# Designing a minibinder against Helicobacter HypA

The target is the hydrogenase maturation factor HypA from Helicobacter.

Target sequence: MHEYSVVNDLLEQCDMYARDNNALCVERIIISIGERSAIEPSLLLSAFETFKQESRFCAKAELEIQIQKVKLQCYDCGAEFEVEALDYASCKQCGTQNVKIIAGSDMLLLSIEMNVEDNVENM

Starting binder: NVDLEAVREAIKYFWENYSEKAFQKFLKRLAKVKNQREFEEVVELFKRYVATAKVRRARVDVHQ

Backbone model:
Amino acid sequence: MHEYSVVNDLLEQCDMYARDNNALCVERIIISIGERSAIEPSLLLSAFETFKQESRFCAKAELEIQIQKVKLQCYDCGAEFEVEALDYASCKQCGTQNVKIIAGSDMLLLSIEMNVEDNVENM
Amino acid sequence: NVDLEAVREAIKYFWENYSEKAFQKFLKRLAKVKNQREFEEVVELFKRYVATAKVRRARVDVHQ
């Protein structure tokens, strides 16, 4: 299942950050899910709750999901704007079709909240 | 001379409950243990370290 693979990758990333910061545990993981990412938030959360139990650092972490709207950037006039009326192909400023999606098509890890040890070097 | 089952259980416990650096320090001390008494002393030392370690909440921003 696609959501299982996404959760596994997310947990591996969070474990890496936990090790790099001398964390005891991860308490909260904040992600964005793009409106056009093909990821269902409820399925992702269900998979996360299942697989987090196997993570060294994330077993008791809470996942916070933020939905990110699609944004376009116009190559011709430089405008950046959120998509309106399901028009993913036109610049709403100048009318050209020379536009590109710059947000809302991916899932992104935004931040991780952890409990970290201070002064572990002094052990 | 050392109870190997107890060693395995201690390694699992500290692996699950320590930061990576603290766990590696535990392993280095464990490698020097010569008998059951020394093993038990190391386990108690590191359990006490966990109980007294200074812990703070930190946030790492990955994307803005």
């Amino acid at each position: 299942m696609h959501e299982y693979s996404v959760v596994n990758d997310l947990l591996e990333q969070c474990d890496m950050y936990a090790r790099d910061n001398n964390a005891l545990c991860v308490e909260r993981i904040i992600i964005s899910i793009g409106e056009r990412s093909a990821i269902e938030p409820s399925l992702l959360l269900s998979a996360f709750e299942t697989f987090k139990q196997e993570s060294r650092f994330c077993a008791k972490a809470e996942l916070e999901i933020q939905i990110q709207k699609v944004k376009l950037q116009c190559y011709d006039c430089g405008a950046e704007f959120e998509v309106e009326a399901l028009d993913y192909a036109s610049c709403k400023q100048c009318g050209t079709q020379n536009v590109k999606i710059i947000a809302g098509s991916d899932m992104l890890l935004l931040s991780i909240e952890m409990n970290v040890e201070d002064n572990v070097e002094n052990m | 001379n050392v109870d190997l089952e107890a060693v395995r259980e201690a390694i699992k416990y500290f692996w699950e409950n320590y930061s990576e650096k603290a766990f590696q320090k535990f392993l280095k001390r464990l490698a020097k243990v010569k008998n059951q008494r020394e093993f038990e002393e190391v386990v108690e030392l590191f359990k006490r370290y966990v109980a007294t370690a200074k812990v703070r909440r930190a946030r790492v921003d990955v994307h803005q």

All structures and outcomes below are model predictions, and none has been tested experimentally.

## 1. F23→D

Introduced into the binder, F23→D lowers the predicted affinity. F23, in helix 2, only grazes target R56, yet with aspartate the model cannot place the binder reliably. So slight a contact does not explain the loss; perhaps the ring supports the binder's own fold. The starting design remains the parent, the best design so far and the basis for the next candidate.

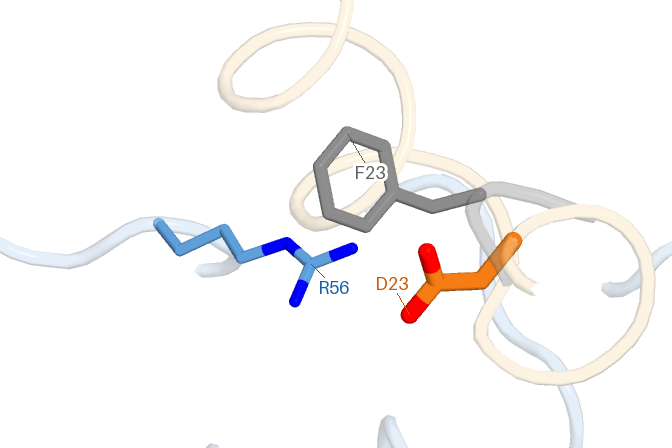
F23→D laid onto the parent's pose near target R56, with the old side chain gray, the new one orange and target residues blue. Each close-up shows one of several predicted models, with close polar atoms joined by dashes; the text goes by what most predictions agree on, which may be fewer bonds.

## 2. R56→F

The predicted consequence of binder R56→F is weakened binding. In the parent, this strand arginine pairs backbone to backbone with target V116, rests against V116 and D118, and forms a salt bridge with D118. The candidate has no dependable binding mode. A bulky, nonpolar ring may be a poor neighbor for that carboxylate, and the replacement is dropped.

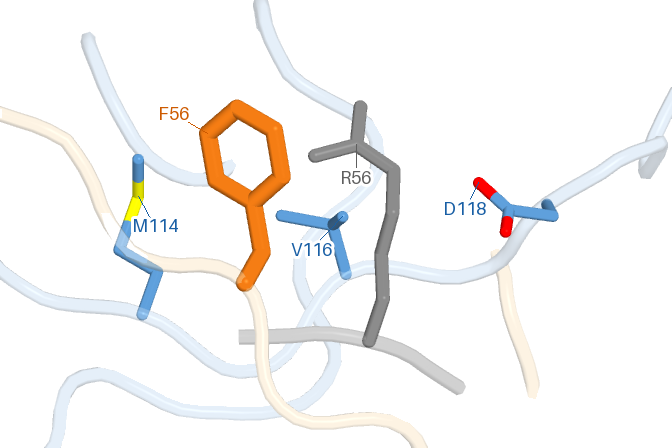
Binder R56→F laid onto the parent's pose, with target M114, V116 and D118.

## 3. Y49→F

Per the model, binding after Y49→F moves neither up nor down appreciably. Either ring at this helix 3 position lies against target M123, and binder Y18 now reaches M123 too. The hydroxyl seems dispensable in this parent, which stays unchanged.

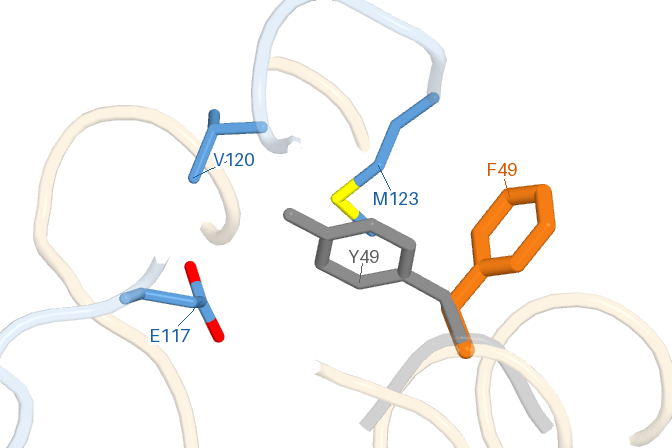
Y49→F with target E117, V120 and M123.

## 4. A53→P

Introducing A53→P compromises the computed affinity. This loop alanine has no stable contact with the target, but the proline candidate cannot be docked with confidence. Proline restricts the backbone and removes an amide hydrogen, so it may distort the approach to the binder's strand. The parent is retained.

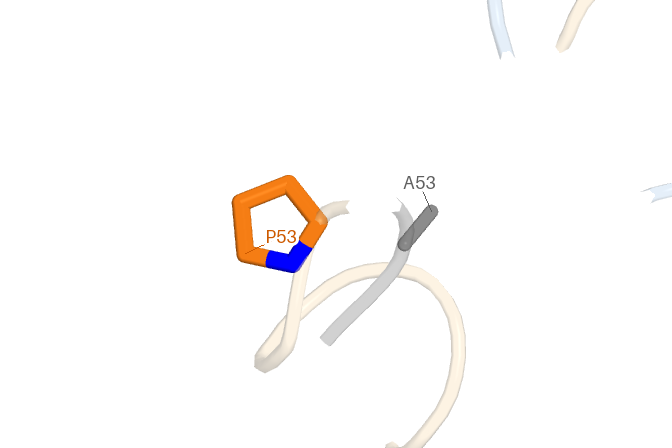
A53→P, with no target residue near enough to be drawn.

## 5. V62→S

The expected consequence of V62→S is weaker binding. V62, in the loop after the strand, nestles against target Y17 and L109 while its backbone hydrogen-bonds to that of L110. With serine, no convincing complex emerges. A small polar group probably cannot cover this hydrophobic patch, and valine stays.

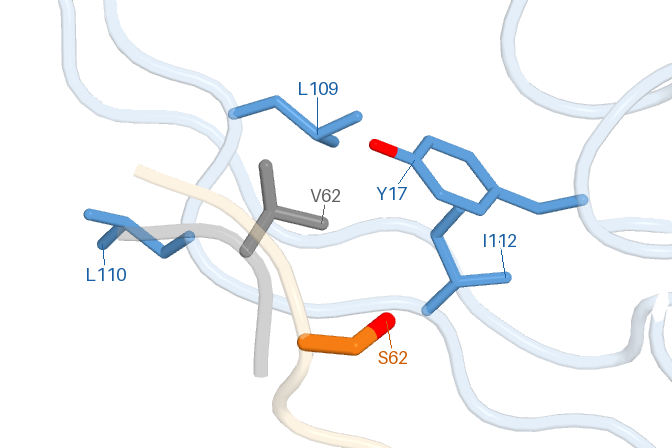
V62→S with target Y17, L109, L110 and I112.

## 6. A22→W

In the model, binding after A22→W stays about level with the parent. Alanine in helix 2 touches target M123; tryptophan also reaches V120 and E117 and hydrogen-bonds to the latter. However, binder K25 loses its contact with target M123 and its hydrogen bond to the E121 backbone. Gains and losses may cancel, and the replacement is not kept.

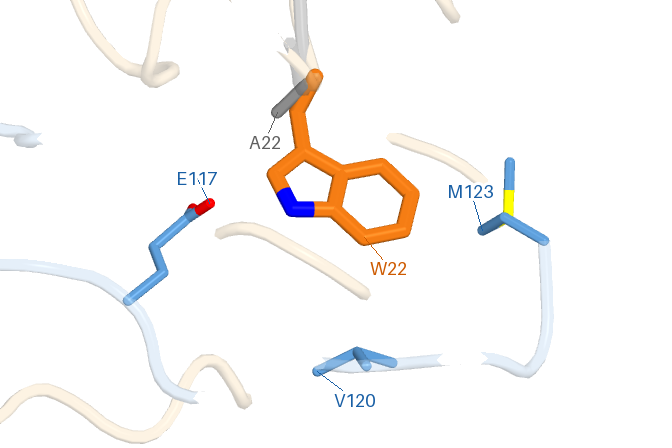
A22→W with target E117, V120 and M123.

## 7. A53→R

Introduced into the binder, A53→R improves the predicted affinity. Where alanine makes no lasting contact, arginine lies along target L24 and E117 and forms a salt bridge with E117. Its aliphatic stem and charged tip appear well matched to a leucine beside a glutamate. Elsewhere, binder Y18 gains contact with target M123 and binder Y49 with target E117, while binder K21 leaves target N22. This candidate becomes the parent.

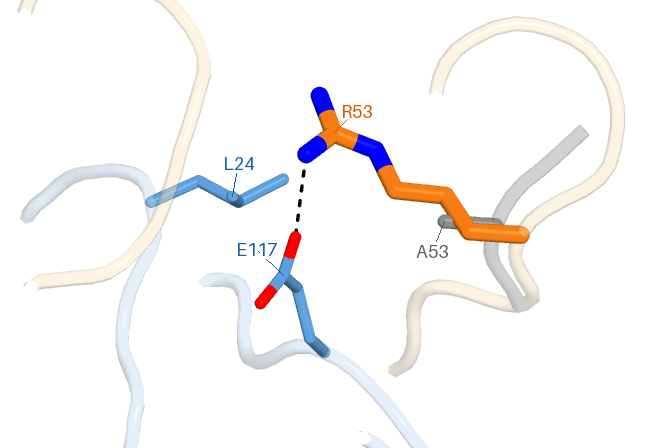
A53→R with target L24 and E117.

## 8. F23→D

On the new parent, the computed consequence of F23→D is weakened binding. Aspartate makes no persistent target contact, and its neighbors shift. Binder E20 loses its salt bridge to target R56, binder S19 leaves target N22, and binder Y18 trades target M123 for side-on contact with target R56. Both tests are consistent with F23 helping to position this region, so it stays.

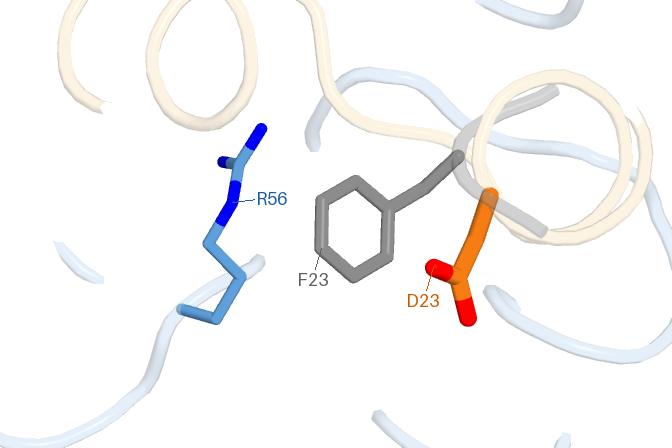
F23→D with target R56.

## 9. R59→K

Per the model, binding after R59→K holds roughly steady. Lysine preserves this strand position's contact with target S111 and E113, but loses the hydrogen bond to S111 and the salt bridge with E113. Those polar links apparently add little net benefit, perhaps because water competes for them. The parent keeps arginine.

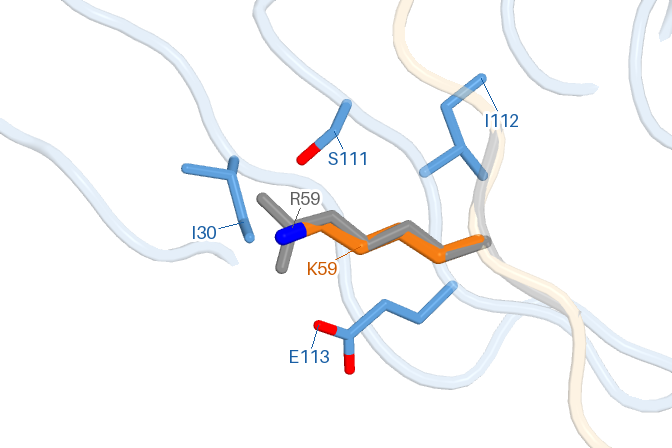
R59→K with target I30, S111, I112 and E113.

## 10. Y18→I

Introducing Y18→I raises the modelled affinity. This loop residue keeps its backbone hydrogen bond to target R56 but gives up contact with target M123, as does binder A22. Meanwhile, binder S19 gains a backbone hydrogen bond and close contact with target E117, and binder K21 returns to target N22. The benefit seems indirect: a β-branched side chain may seat the loop more favorably. The new parent carries Y18→I + A53→R.

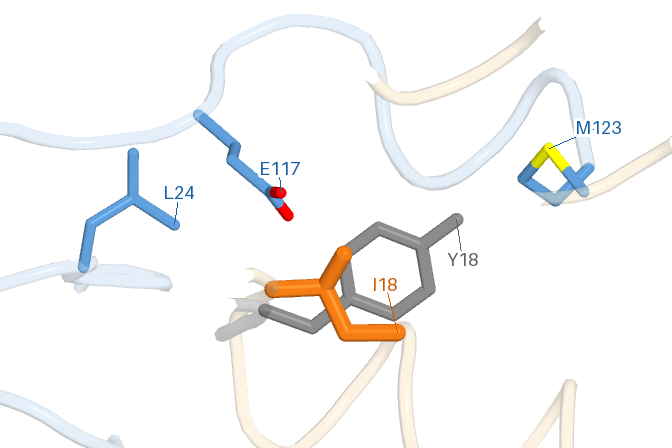
Y18→I with target L24, E117 and M123.

## 11. Y49→L

The predicted consequence of Y49→L is greatly weakened binding. In the current parent, Y49 hydrogen-bonds to target E117 and lies against E117, V120 and M123. Leucine retains only M123. Binder K21 also loses its salt bridge with target E121, although binder S19 gains a hydrogen bond to target N22. Since phenylalanine is tolerated in the starting design, a flat ring may matter more here than hydrophobicity alone. Leucine is discarded.

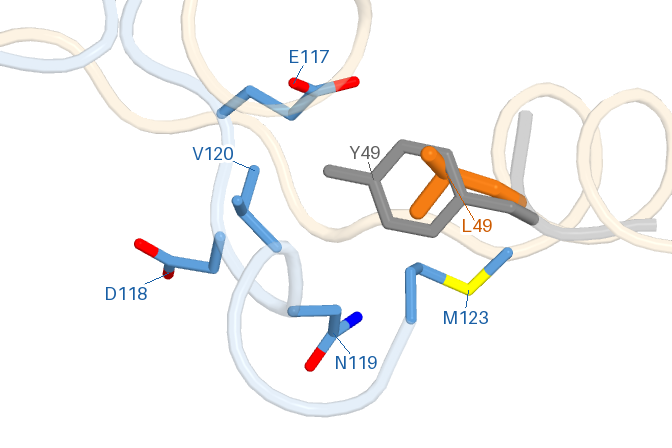
Y49→L with target E117, D118, N119, V120 and M123.

## 12. R29→G

According to the model, binding after R29→G is essentially unmoved. R29, in helix 2, only brushes target M123, and glycine has no regular partner on the target. Glycine generally destabilizes helices, but no clear penalty appears at this peripheral site. The parent is unchanged.

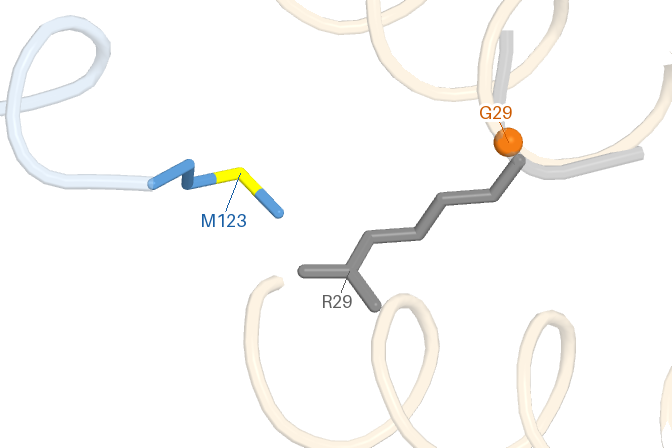
R29→G with target M123.

## 13. R53→M

Introduced into the binder, R53→M reduces the expected affinity. Methionine still lies along target L24 and E117 but cannot form the salt bridge with E117. Because the packing partners stay the same, this comparison suggests that charge is an important part of arginine's contribution. R53 is retained.

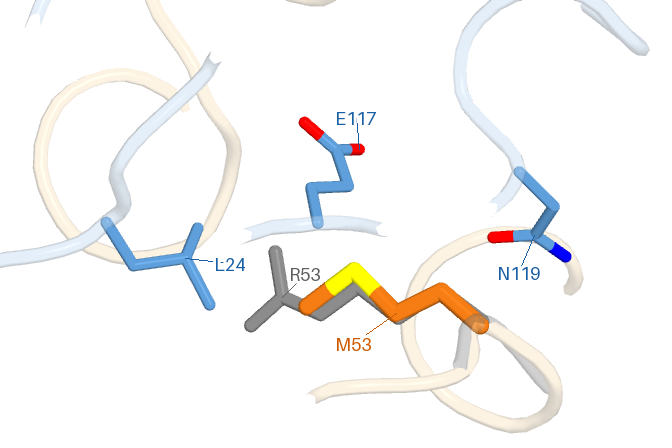
R53→M with target L24, E117 and N119.

## 14. R56→S

The modelled consequence of binder R56→S is preserved binding. Serine maintains the backbone pairing with target V116 and offers D118 a hydrogen bond in place of the salt bridge. Arginine's packing against both is lost, as is a hydrogen bond from binder H63 to the target L109 backbone. Read alongside the phenylalanine candidate, made on an earlier parent, this suggests that polarity matters more here than charge. The parent stands.

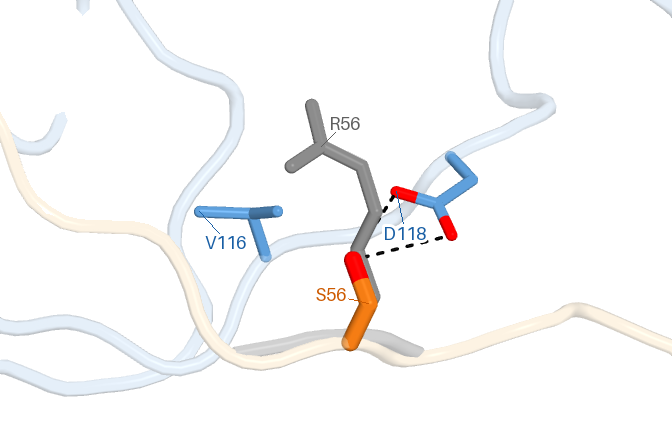
Binder R56→S with target V116 and D118.

## 15. D61→F

Per the model, binding after D61→F shifts little in either direction. This strand aspartate only skims target L110 and S111, whereas phenylalanine settles against S111. A small polar serine probably offers the ring little hydrophobic surface to bury. The replacement is not carried forward.

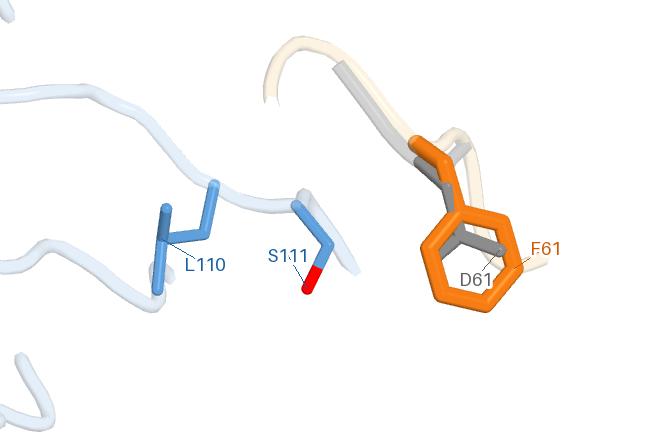
D61→F with target L110 and S111.

## 16. S19→F

Introducing S19→F severely compromises the predicted affinity. This loop serine touches target N22 and E117 and hydrogen-bonds to E117 through both backbone and side chain. Phenylalanine additionally reaches target A23, L24 and V116 but forfeits those hydrogen bonds. Binder K21 and Y49 also lose target V120, and K21 loses its salt bridge with target E121. The ring likely disrupts a closely fitted polar network, a cost that wider contact does not repay. Serine stays.

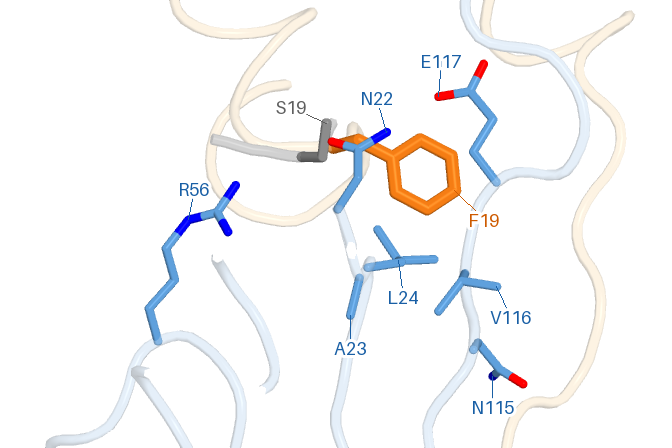
S19→F among target residues including N22, A23, L24, V116 and E117.

## 17. Y49→H

The predicted consequence of Y49→H is greatly strengthened binding. Histidine keeps the hydrogen bond to target E117 and the contacts with E117 and M123, while exchanging V120 for N119. Binder A22 now meets target V120, and the backbone of binder K54 gains a hydrogen bond to target D118. In exchange, binder K21, L45 and R56 lose packing against target N22, M123 and D118, respectively.

A compact polar ring may suit the glutamate and asparagine while retaining the flat shape that leucine lacks, though the contacts do not fully explain the size of the gain. The replacement is kept.

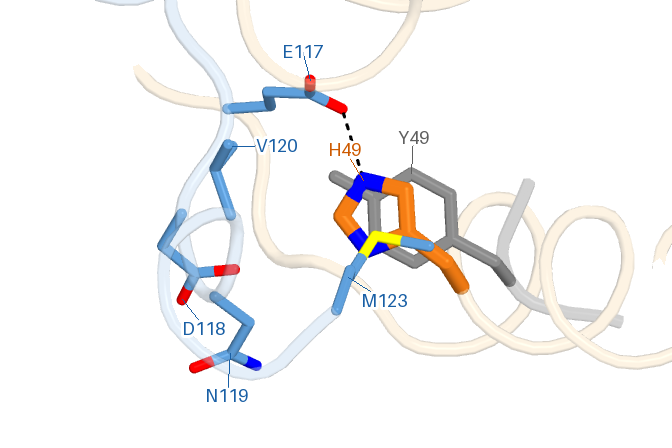
Y49→H with target E117, D118, N119, V120 and M123.

## The final design

The best design overall carries Y18→I + Y49→H + A53→R. It is predicted to bind far better than the starting binder, with a confidently modelled interface.

Final binder: NVDLEAVREAIKYFWENISEKAFQKFLKRLAKVKNQREFEEVVELFKRHVATRKVRRARVDVHQ

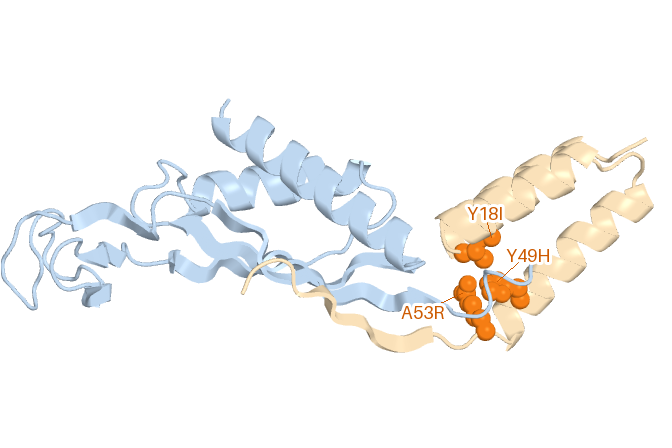
The final complex, with the target pale blue, the binder pale orange and side chains that differ from the start as orange spheres.

## What HypA wants from a binder

The predictions favor an extended binder segment that pairs with the target backbone at L110, I112, M114, V116 and D118. Along it, binder V55, A58, V60 and V62 supply nonpolar contacts; of these only V62 is tested, and it appears to need its hydrophobic side chain. Binder position 56 accepts either arginine or serine beside target D118.

The predicted improvements all involve residues around target E117. On the binder, the model favors a small hydrogen-bonding residue at 19, a flat ring at 49, preferably histidine, and a long, positively charged side chain at 53. Isoleucine at 18 and phenylalanine at 23 seem to help indirectly.

The predictions argue against a bulky ring at binder position 19 or 56, aspartate at 23, leucine at 49, proline or loss of charge at 53, and serine at 62. The replacements tried at 22, 29, 59 and 61 make little computed difference, so the model rewards a good polar fit around target E117 more than simply adding contact surface.